# Fitting a nanobody to the loops and helices of TsaE

This site on TsaE, a bacterial protein of tRNA threonylcarbamoyladenosine biosynthesis, posed a mixed chemical problem. Greasy side chains lay among charged residues and exposed loop backbone, so a binder had to cover the former without leaving polar groups unpartnered.

Target sequence: MKLIARSLDDTQLIAKEIASFIIQNQKFLVFYLEGNLGTGKTTLVRKILQNLGWNLPVKSPTFSILEEYNVGNLEIYHADLYRLNNPNDFEMLGFEPNFSKRGVLFIEWPQILRGFDKVTEVSISIQIQNKDRIFEFASEDKEFLSSINRINI

Starting nanobody: QVQLVESGGGSVQAGGSLRLSCAASGSTSDIRSYGWFRQAPGKEREGVAALNKKLGTTYYADSVKGRFTVSLDNAKNTVYLQMNSLKPEDTALYYCAAFVASPIGGGRVRLRIYWGQGTQVTVSA

In silico complex, binder last:
């Protein structure tokens, strides 16, 4: 499913709908974020977090590898696999998500860490065409795709 | 608890081919995927190719798509990178990576990355 965002306001509408889906979902969700540097992957995550009620700064995990957020009882992880220079990066950070509980994992540059068992997976690809951002969504979760299909931009 | 040993690096002229190997040993049953990364002098390590062990799906960086092929011999726990039509820009130290997802009880999963020591590929003009 494809959407064209012509402004940051359009990206905000996309983020709002994704946040609404996260709020209503009771499973562990994994979002794979694909696209070149500067396409807006971290901006999308920041806007989703804001719509979930996170009012503090959102750091890019490019240098820290992993950022963690708690919004109420919702555990949120944001990982960037672009610069994997250190052995045991996830172990040193204590990254042990609980896939049997409600939670969210955003993975930027997910090329090598895909196909987790027993979680709901969503792929979001962002490409720049001229000044527009082309969002492509893929999931086996039909409720997610229905949510995205309701976006009017 | 996973060990990776790369081999097959060397020097070739532009347009040539090389096949890299990465033999995995230890607790290999928990490996979810293999990746090939490279690091040129003065540059950051970048992903080149990946193979999901369970799904069999592959990924390639745009700079190598159509020229490089990743494959797995599951019986030997060995992942390969076939590199064709090599360019001087492909000159780098090439690393194998194994991505492990281990259940640790209570629904929790421990994620780890294991790295090889690297094998040098040099492509002359």
């Amino acid at each position: 499913m494809k959407l064209i965002a012509r402004s940051l306001d359009d990206t905000q509408l996309i983020a709002k709908e994704i946040a609404s889906f996260i709020i209503q979902n009771q499973k562990f969700l994994v979002f794979y974020l694909e696209g070149n540097l500067g396409t807006g992957k971290t901006t999308l995550v920041r806007k989703i977090l804001q719509n979930l009620g996170w009012n503090l700064p959102v750091k890019s995990p490019t240098f820290s590898i992993l950022e963690e957020y708690n919004v109420g009882n919702l555990e949120i992880y944001h990982a960037d696999l672009y610069r994997l220079n250190n052995p045991n990066d996830f172990e040193m950070l204590g990254f042990e998500p609980n896939f049997s509980k409600r939670g969210v994992l955003f993975i930027e540059w997910p090329q090598i860490l895909r196909g987790f068992d027993k979680v709901t997976e969503v792929s979001i690809s962002i490409q720049i065409q001229n000044k527009d951002r082309i969002f492509e969504f893929a999931s086996e979760d039909k409720e997610f795709l229905s949510s995205i299909n309701r976006i009017n931009i | 608890q996973v060990q990776l040993v790369e081999s097959g690096g060397g020097s070739v002229q532009a347009g040539g081919s090389l096949r890299l190997s990465c033999a995995a040993s230890g607790s290999t049953s928990d490996i979810r995927s293999y990746g090939w990364f490279r690091q040129a002098p003065g540059k950051e390590r970048e992903g080149v190719a990946a193979l999901n062990k369970k799904l069999g799906t592959t990924y390639y960086a745009d700079s190598v798509k159509g020229r490089f092929t990743v494959s797995l011999d599951n019986a030997k726990n060995t992942v390969y990178l076939q590199m064709n039509s090599l360019k001087p820009e492909d000159t780098a130290l090439y690393y194998c990576a194994a991505f492990v997802a281990s259940p640790i009880g209570g629904g929790r999963v421990r994620l780890r990355i294991y790295w090889g020591q690297g094998t040098q590929v040099t492509v002359s003009a």

All structures and outcomes here were computed, so every binding effect is a prediction. Numbering runs sequentially along each chain, without an antibody scheme. In each trial, a script made swaps in the parent, the best design so far. Swapped residues are always the binder's, and the partners they touch are the target's. CDR1, CDR2 and CDR3 are the nanobody's variable loops.

## Around the target's Ile112 and Asp117

The first trial put glycine in place of Ser33 in CDR1 and arginine in place of Lys54 in CDR2. The serine had rested on Ile112 and hydrogen-bonded to its backbone, while the lysine formed a salt bridge with Asp117. These swaps yielded a tighter predicted binder and were kept. Gly33 only grazed Ile112, but Arg54 retained the bridge and added a hydrogen bond to the Gly115 backbone. The binder's framework Gly47 also paired with target Tyr82, suggesting closer seating.

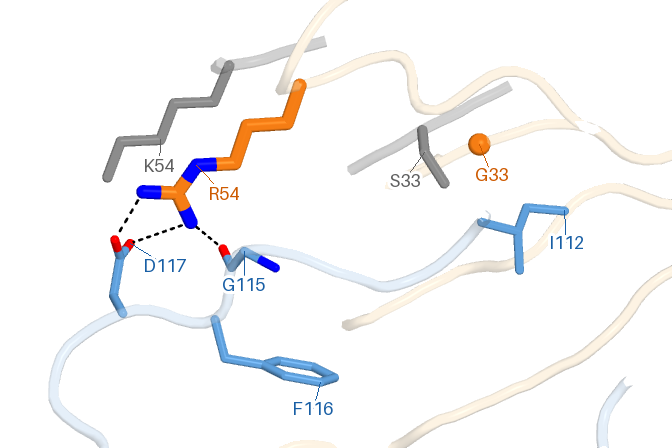
Arginine in place of Lys54 and glycine in place of Ser33 (old side chains gray, new orange), with target Ile112, Gly115 and Asp117 (blue). The close-ups each come from a single predicted structure, whose polar contacts are dashed; the text follows the consensus of the predictions, so the two can differ.

Next came isoleucine in place of Arg32 in CDR1 and phenylalanine in place of Tyr59 in CDR2. The arginine had touched Phe116 and hydrogen-bonded to the Leu113 and Gly115 backbones; the tyrosine lay against Trp109 and Gln111. The modeled outcome was essentially unchanged stability, and the parent stayed. Phe59 kept both partners and Ile32 met Leu113. Binder Arg54 traded its salt bridge for new backbone hydrogen bonds, perhaps compensating for those lost.

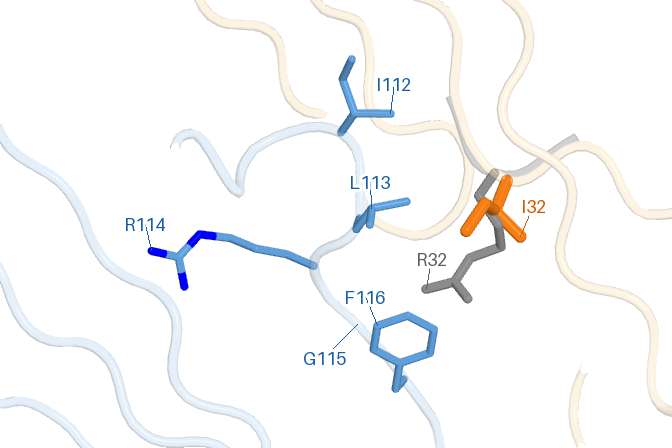
Isoleucine in place of Arg32, near target Leu113, Gly115 and Phe116.

Trial 3 combined glutamine in place of Arg54, tryptophan in place of Leu55 and, in CDR3, phenylalanine in place of Arg110. The old residues had engaged Asp117, Arg114 and Glu96, respectively. The combination appeared highly detrimental to predicted binding. Both CDR2 replacements made only glancing contact, and Phe110 lay on Gly94 and Glu96 without balancing the acid's charge. Losing two salt bridges together probably contributed.

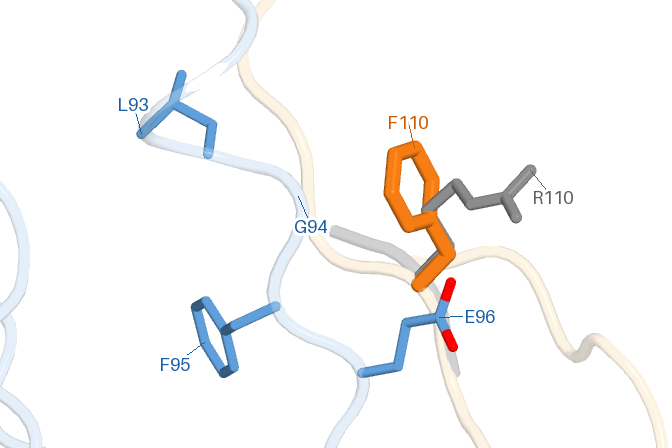
Phenylalanine in place of Arg110, near target Gly94 and Glu96.

## The hydrophobic patch and its borders

Trial 4 put leucine in place of Arg32, phenylalanine in place of Gly33 and serine in place of Gly107. Arg32 had bonded to target backbone, Gly33 had grazed Ile112, and Gly107 in CDR3 had paired backbone to backbone with target Phe99. The swaps appeared to impair modeled binding severely. No reliable pose emerged, so crowding at the former glycines remained a guess.

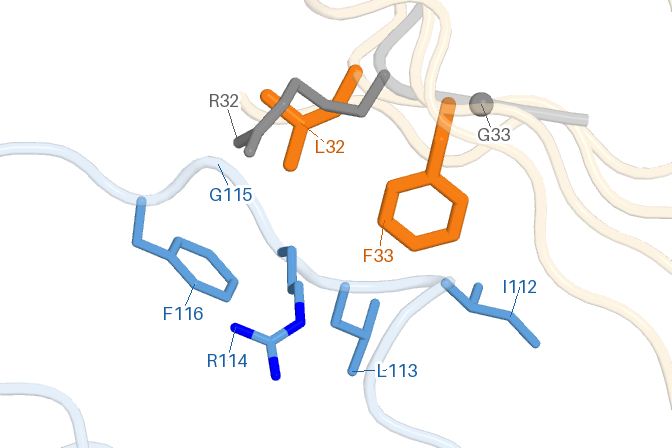
Leucine in place of Arg32 and phenylalanine in place of Gly33, with target Ile112 through Phe116.

Within CDR3, trial 5 used tryptophan in place of the binder's own Phe99, alanine in place of Gly107 and tyrosine in place of Leu111. The phenylalanine had covered Leu81, Leu84, Ile112 and Leu113, the glycine had its backbone pairing, and the leucine touched Phe95, Pro97 and Phe116. This yielded a far looser predicted binder. Its placement was uncertain, though three enlarged residues may have overfilled the interface.

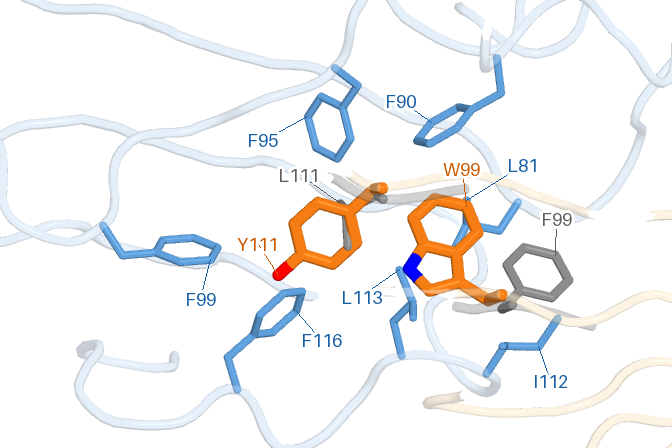
Tyrosine in place of Leu111 and tryptophan in place of binder Phe99, with target Leu81, Phe95, Ile112 and Phe116.

Trial 6 tried leucine in place of Phe99, on that same hydrophobic patch, and glycine in place of Ile104, which had leaned on Glu96. The computed outcome was a greatly destabilized complex. Leu99 reached only Ile112 and Leu113, and Gly104 scarcely met Glu96, so reduced packing at either position could have been responsible.

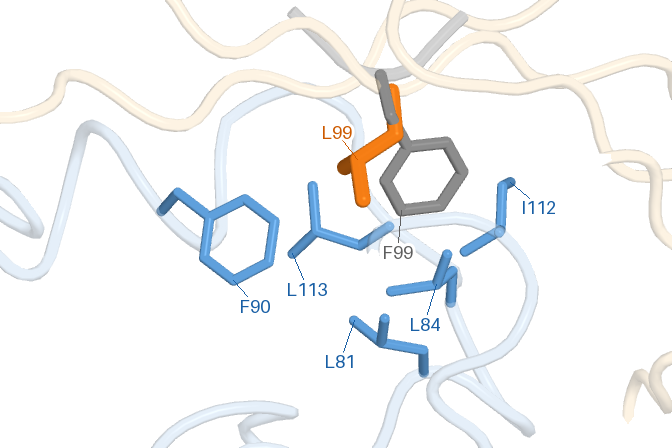
Leucine in place of binder Phe99, with target Leu81, Leu84, Ile112 and Leu113.

Trial 7 put phenylalanine in place of Gly35, a CDR1 residue just brushing Ile112, and valine in place of the backbone-paired Gly107. The pair appeared highly detrimental to predicted binding. There was no dependable pose to inspect; possibly one or both positions needed glycine's small size or backbone freedom.

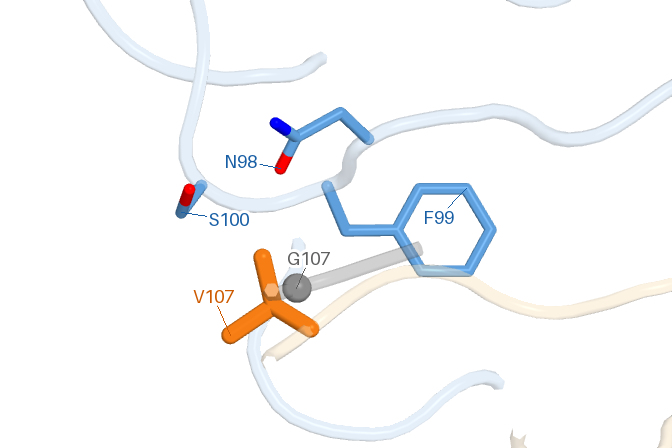
Valine in place of Gly107, with target Asn98, Phe99 and Ser100.

In CDR2, trial 8 introduced aspartate in place of Asn52 and isoleucine in place of Tyr59. The asparagine had hydrogen-bonded to the Gln111 and Arg114 backbones, and the tyrosine had touched Trp109 and Gln111. The swaps appeared to impair modeled binding. Ile59 kept its partners, but Asp52 lost both bonds, plausibly because a carboxylate cannot donate hydrogen bonds to backbone carbonyls as an amide can.

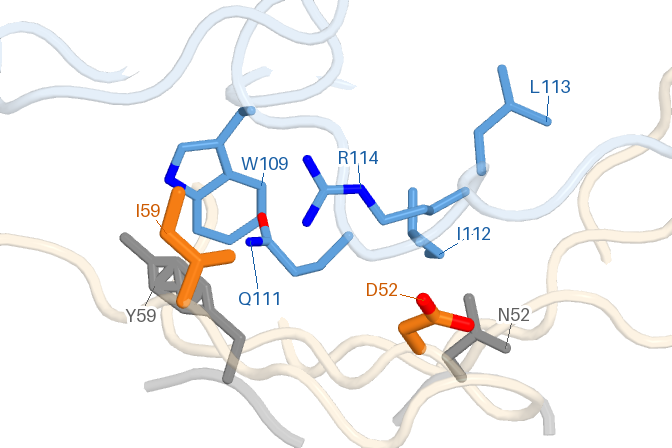
Aspartate in place of Asn52 and isoleucine in place of Tyr59, with target Trp109, Gln111 and Arg114.

## CDR3 and the target's phenylalanines

Trial 9 put threonine in place of Val100, which had no consistent partner, and isoleucine in place of Leu111, which sat among Phe95, Pro97 and Phe116. This yielded a tighter predicted binder, which became the parent. Ile111 kept the same neighbors and the backbone bond to Phe95, while Thr100 found no lasting contact. The contacts did not explain the gain.

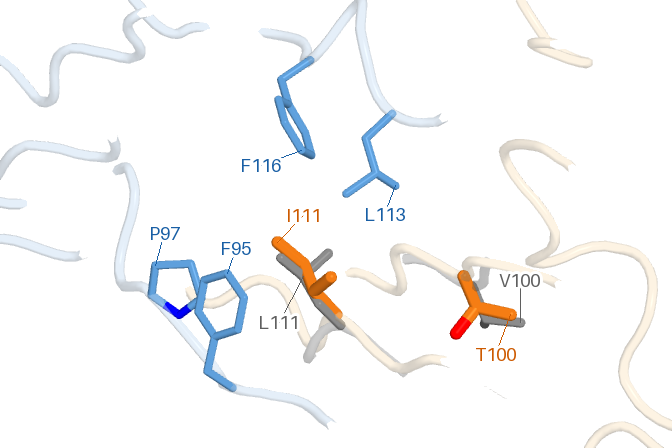
Isoleucine in place of Leu111 and threonine in place of Val100, with target Phe95, Pro97 and Phe116.

Trial 10 paired phenylalanine in place of Val109, which had touched target Phe99 and bonded to the Pro97 backbone, with leucine in place of Ile111, beside Phe95, Pro97 and Phe116. The predicted outcome was a destabilized complex. Phe109 preserved the valine's contacts, but Leu111 lost Phe116, and binder Gly106 lost a hydrogen bond to Ser100. The loop may have fitted less snugly.

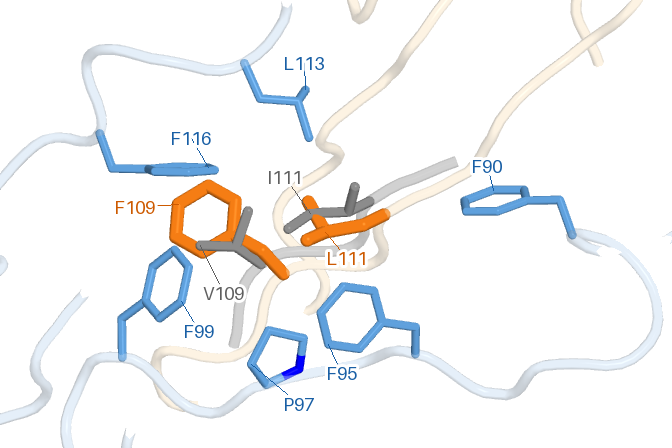
Leucine in place of Ile111 and phenylalanine in place of Val109, with target Phe95, Pro97, Phe99 and Phe116.

Trial 11 used methionine in place of Gly33, next to Ile112, and tyrosine in place of Phe99, then touching Leu81, Ile112 and Leu113. These appeared detrimental to computed binding. The nanobody shifted, and Tyr99 left Leu81 while bonding to the Arg114 backbone. Either the added bulk or the hydroxyl's need for a partner might have moved it.

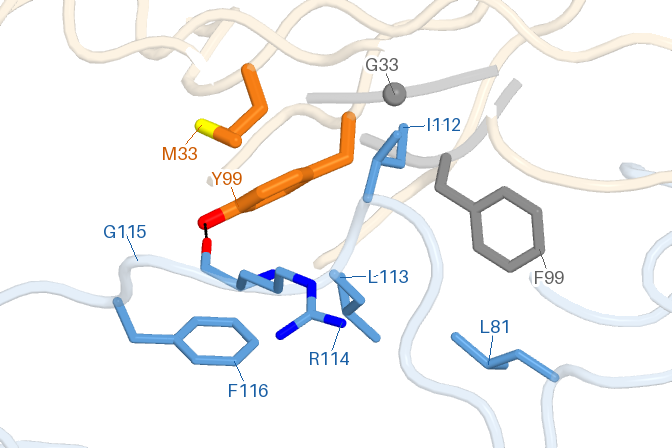
Tyrosine in place of binder Phe99 and methionine in place of Gly33, with target Leu81, Ile112 and Arg114.

Trial 12 put methionine in place of Gly107, paired with target Phe99, and lysine in place of Arg110, bridged to Glu96. The swaps appeared to impair predicted binding. Both interactions survived, and Met107 added packing against target Phe99, Ser100 and Lys118. However, binder Gly106 lost its bond to Asn98, hinting at a distorted turn.

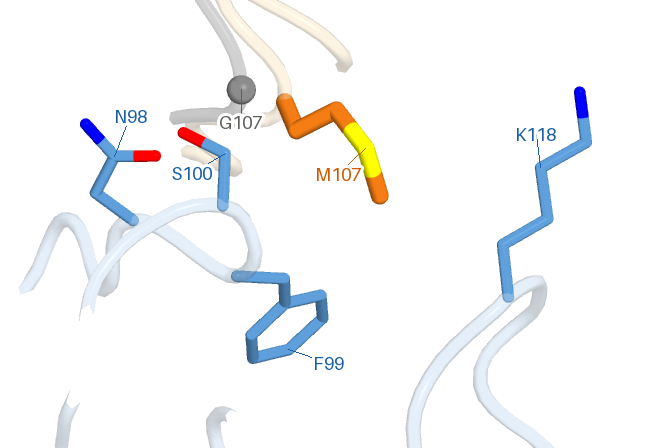
Methionine in place of Gly107, with target Asn98, Phe99, Ser100 and Lys118.

## The CDR2 and CDR3 flanks

Trial 13 combined glycine in place of Leu55, aspartate in place of Tyr59 and threonine in place of Ala101. The leucine had rested on Arg114 and the tyrosine on Trp109 and Gln111, while the CDR3 alanine hardly reached Phe116. This yielded a tighter modeled binder, and all three swaps were carried forward. Gly55 let go, Asp59 hydrogen-bonded to Trp109, Thr101 settled against Phe116, and binder Thr57 gained a bond to Gln111. Better polar pairing and fuller packing may both have helped.

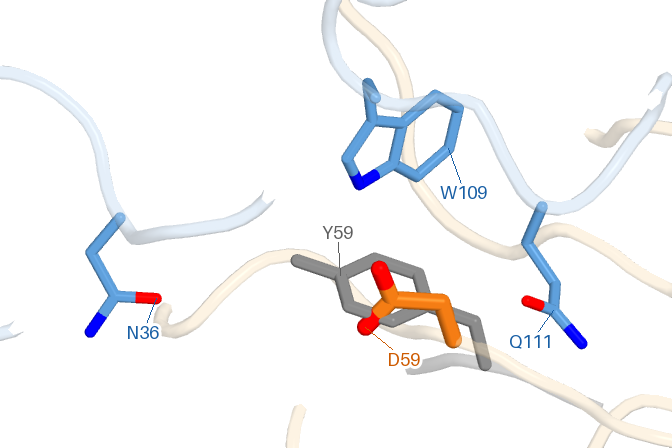
Aspartate in place of Tyr59, with target Asn36, Trp109 and Gln111.

Trial 14 tried asparagine in place of Arg54, by now only skimming Gly115 and Asp117, and methionine in place of Val109, beside target Pro97 and Phe99. The computed outcome was a complex about as stable as before, so the parent remained. Asn54 had no regular partner, and Met109 reproduced the valine's contacts. Apparently the arginine contributed little in this parent.

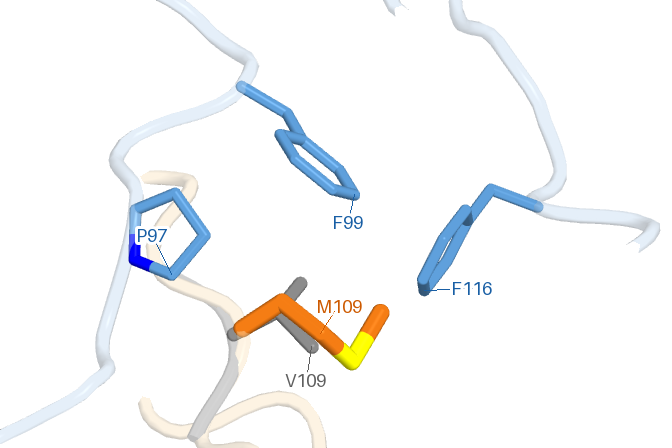
Methionine in place of Val109, with target Pro97, Phe99 and Phe116.

Trial 15 put leucine in place of Phe99, on Leu81, Ile112 and Leu113, and glycine in place of Arg112, which grazed Phe90. The pair appeared detrimental to predicted binding. Leu99 kept those partners and added Leu84, while Gly112 brushed Met92 and Leu93. The contacts offered no clear cause, although glycine might have loosened CDR3.

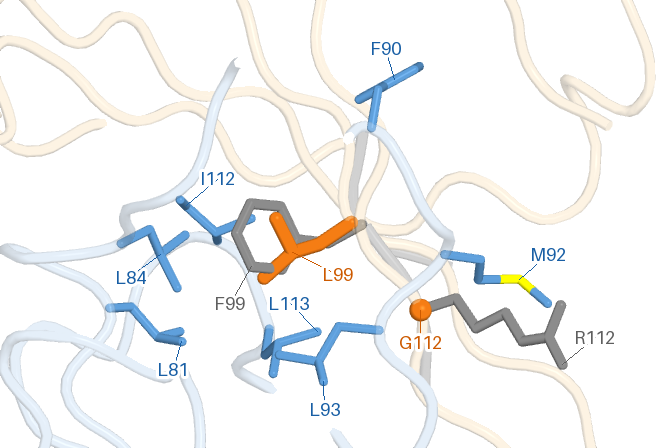
Leucine in place of binder Phe99 and glycine in place of Arg112, with target Leu81, Leu84, Phe90 and Ile112.

Trial 16 brought phenylalanine in place of Gly33, asparagine in place of Thr57 and tyrosine in place of Arg108. The glycine had bordered Ile112; the others had hydrogen-bonded to Gln111 and the Glu96 backbone, respectively. The swaps appeared to impair modeled binding greatly. Both bonds vanished, and Phe33 pressed on Leu113 while binder Arg32 lost hold of it. The new packing probably could not repay the lost bonds.

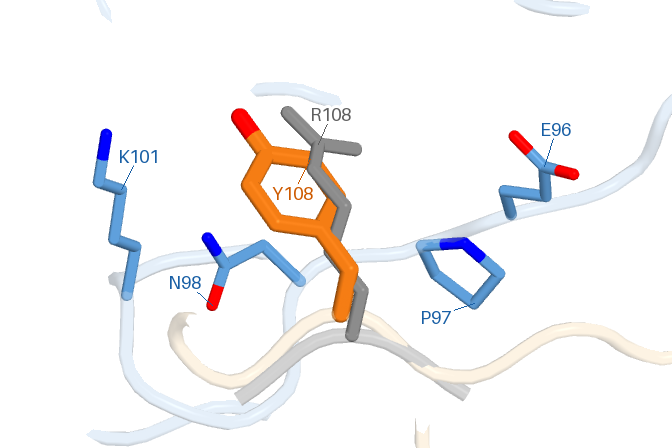
Tyrosine in place of Arg108, with target Glu96 and Asn98.

Trial 17 used phenylalanine in place of Ala50, which touched Trp109 and Ile112 from CDR2, and tryptophan in place of Gly107, paired with target Phe99. This yielded a much looser predicted binder. Both positions kept their contacts and Trp107 added more, but binder Phe37 lost Trp109 and Ile112, and binder Asp59 lost its hydrogen bond. Phe50 may have crowded those neighbors aside.

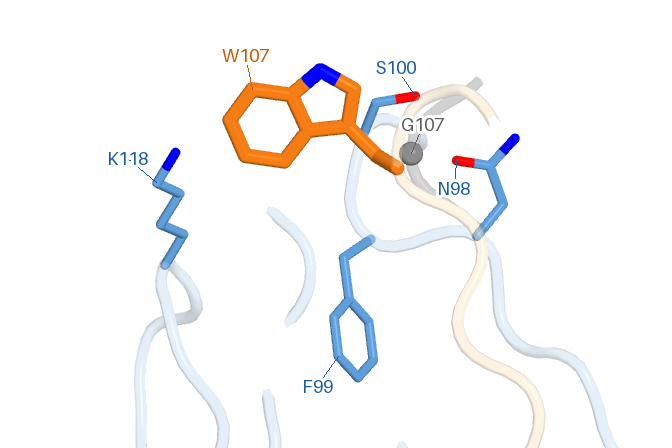
Tryptophan in place of Gly107, with target Phe99, Ser100 and Lys118.

## The whole interface

The best design came from trial 13 and was predicted to bind far better than the start. It carried Gly33, Arg54, Gly55, Asp59, Thr100, Thr101 and Ile111.

Final sequence: QVQLVESGGGSVQAGGSLRLSCAASGSTSDIRGYGWFRQAPGKEREGVAALNKRGGTTDYADSVKGRFTVSLDNAKNTVYLQMNSLKPEDTALYYCAAFTTSPIGGGRVRIRIYWGQGTQVTVSA

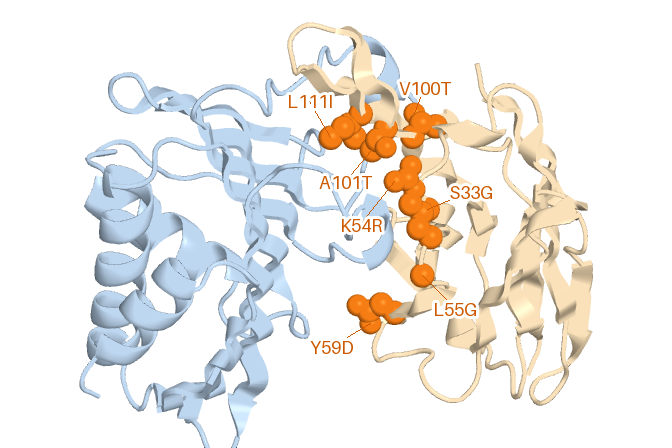
The final complex, with the target pale blue, the binder pale orange and side chains that differ from the start as orange spheres.

The predictions favored a closely fitted hydrophobic center, with binder Phe99 on target Leu81, Ile112 and Leu113, and binder Ile111 among target Phe95, Pro97 and Phe116. The binder's framework Phe37 and Trp115, never varied, covered target Leu84.

Around that center they favored matched polar groups on the binder: an amide at 52 for target backbone, threonine at 57 for Gln111, aspartate at 59 for Trp109, and arginines at 108 and 110 for Glu96. Binder positions 32, 54 and 109 tolerated some change.

They disfavored replacing binder Phe99 or enlarging binder Gly33, Gly35, Ala50 or Gly107, although these swaps always came with others, so individual blame remained an inference. Small residues at those four positions and intact backbone pairing along target Phe95 to Ser100 fared better in the models than added bulk.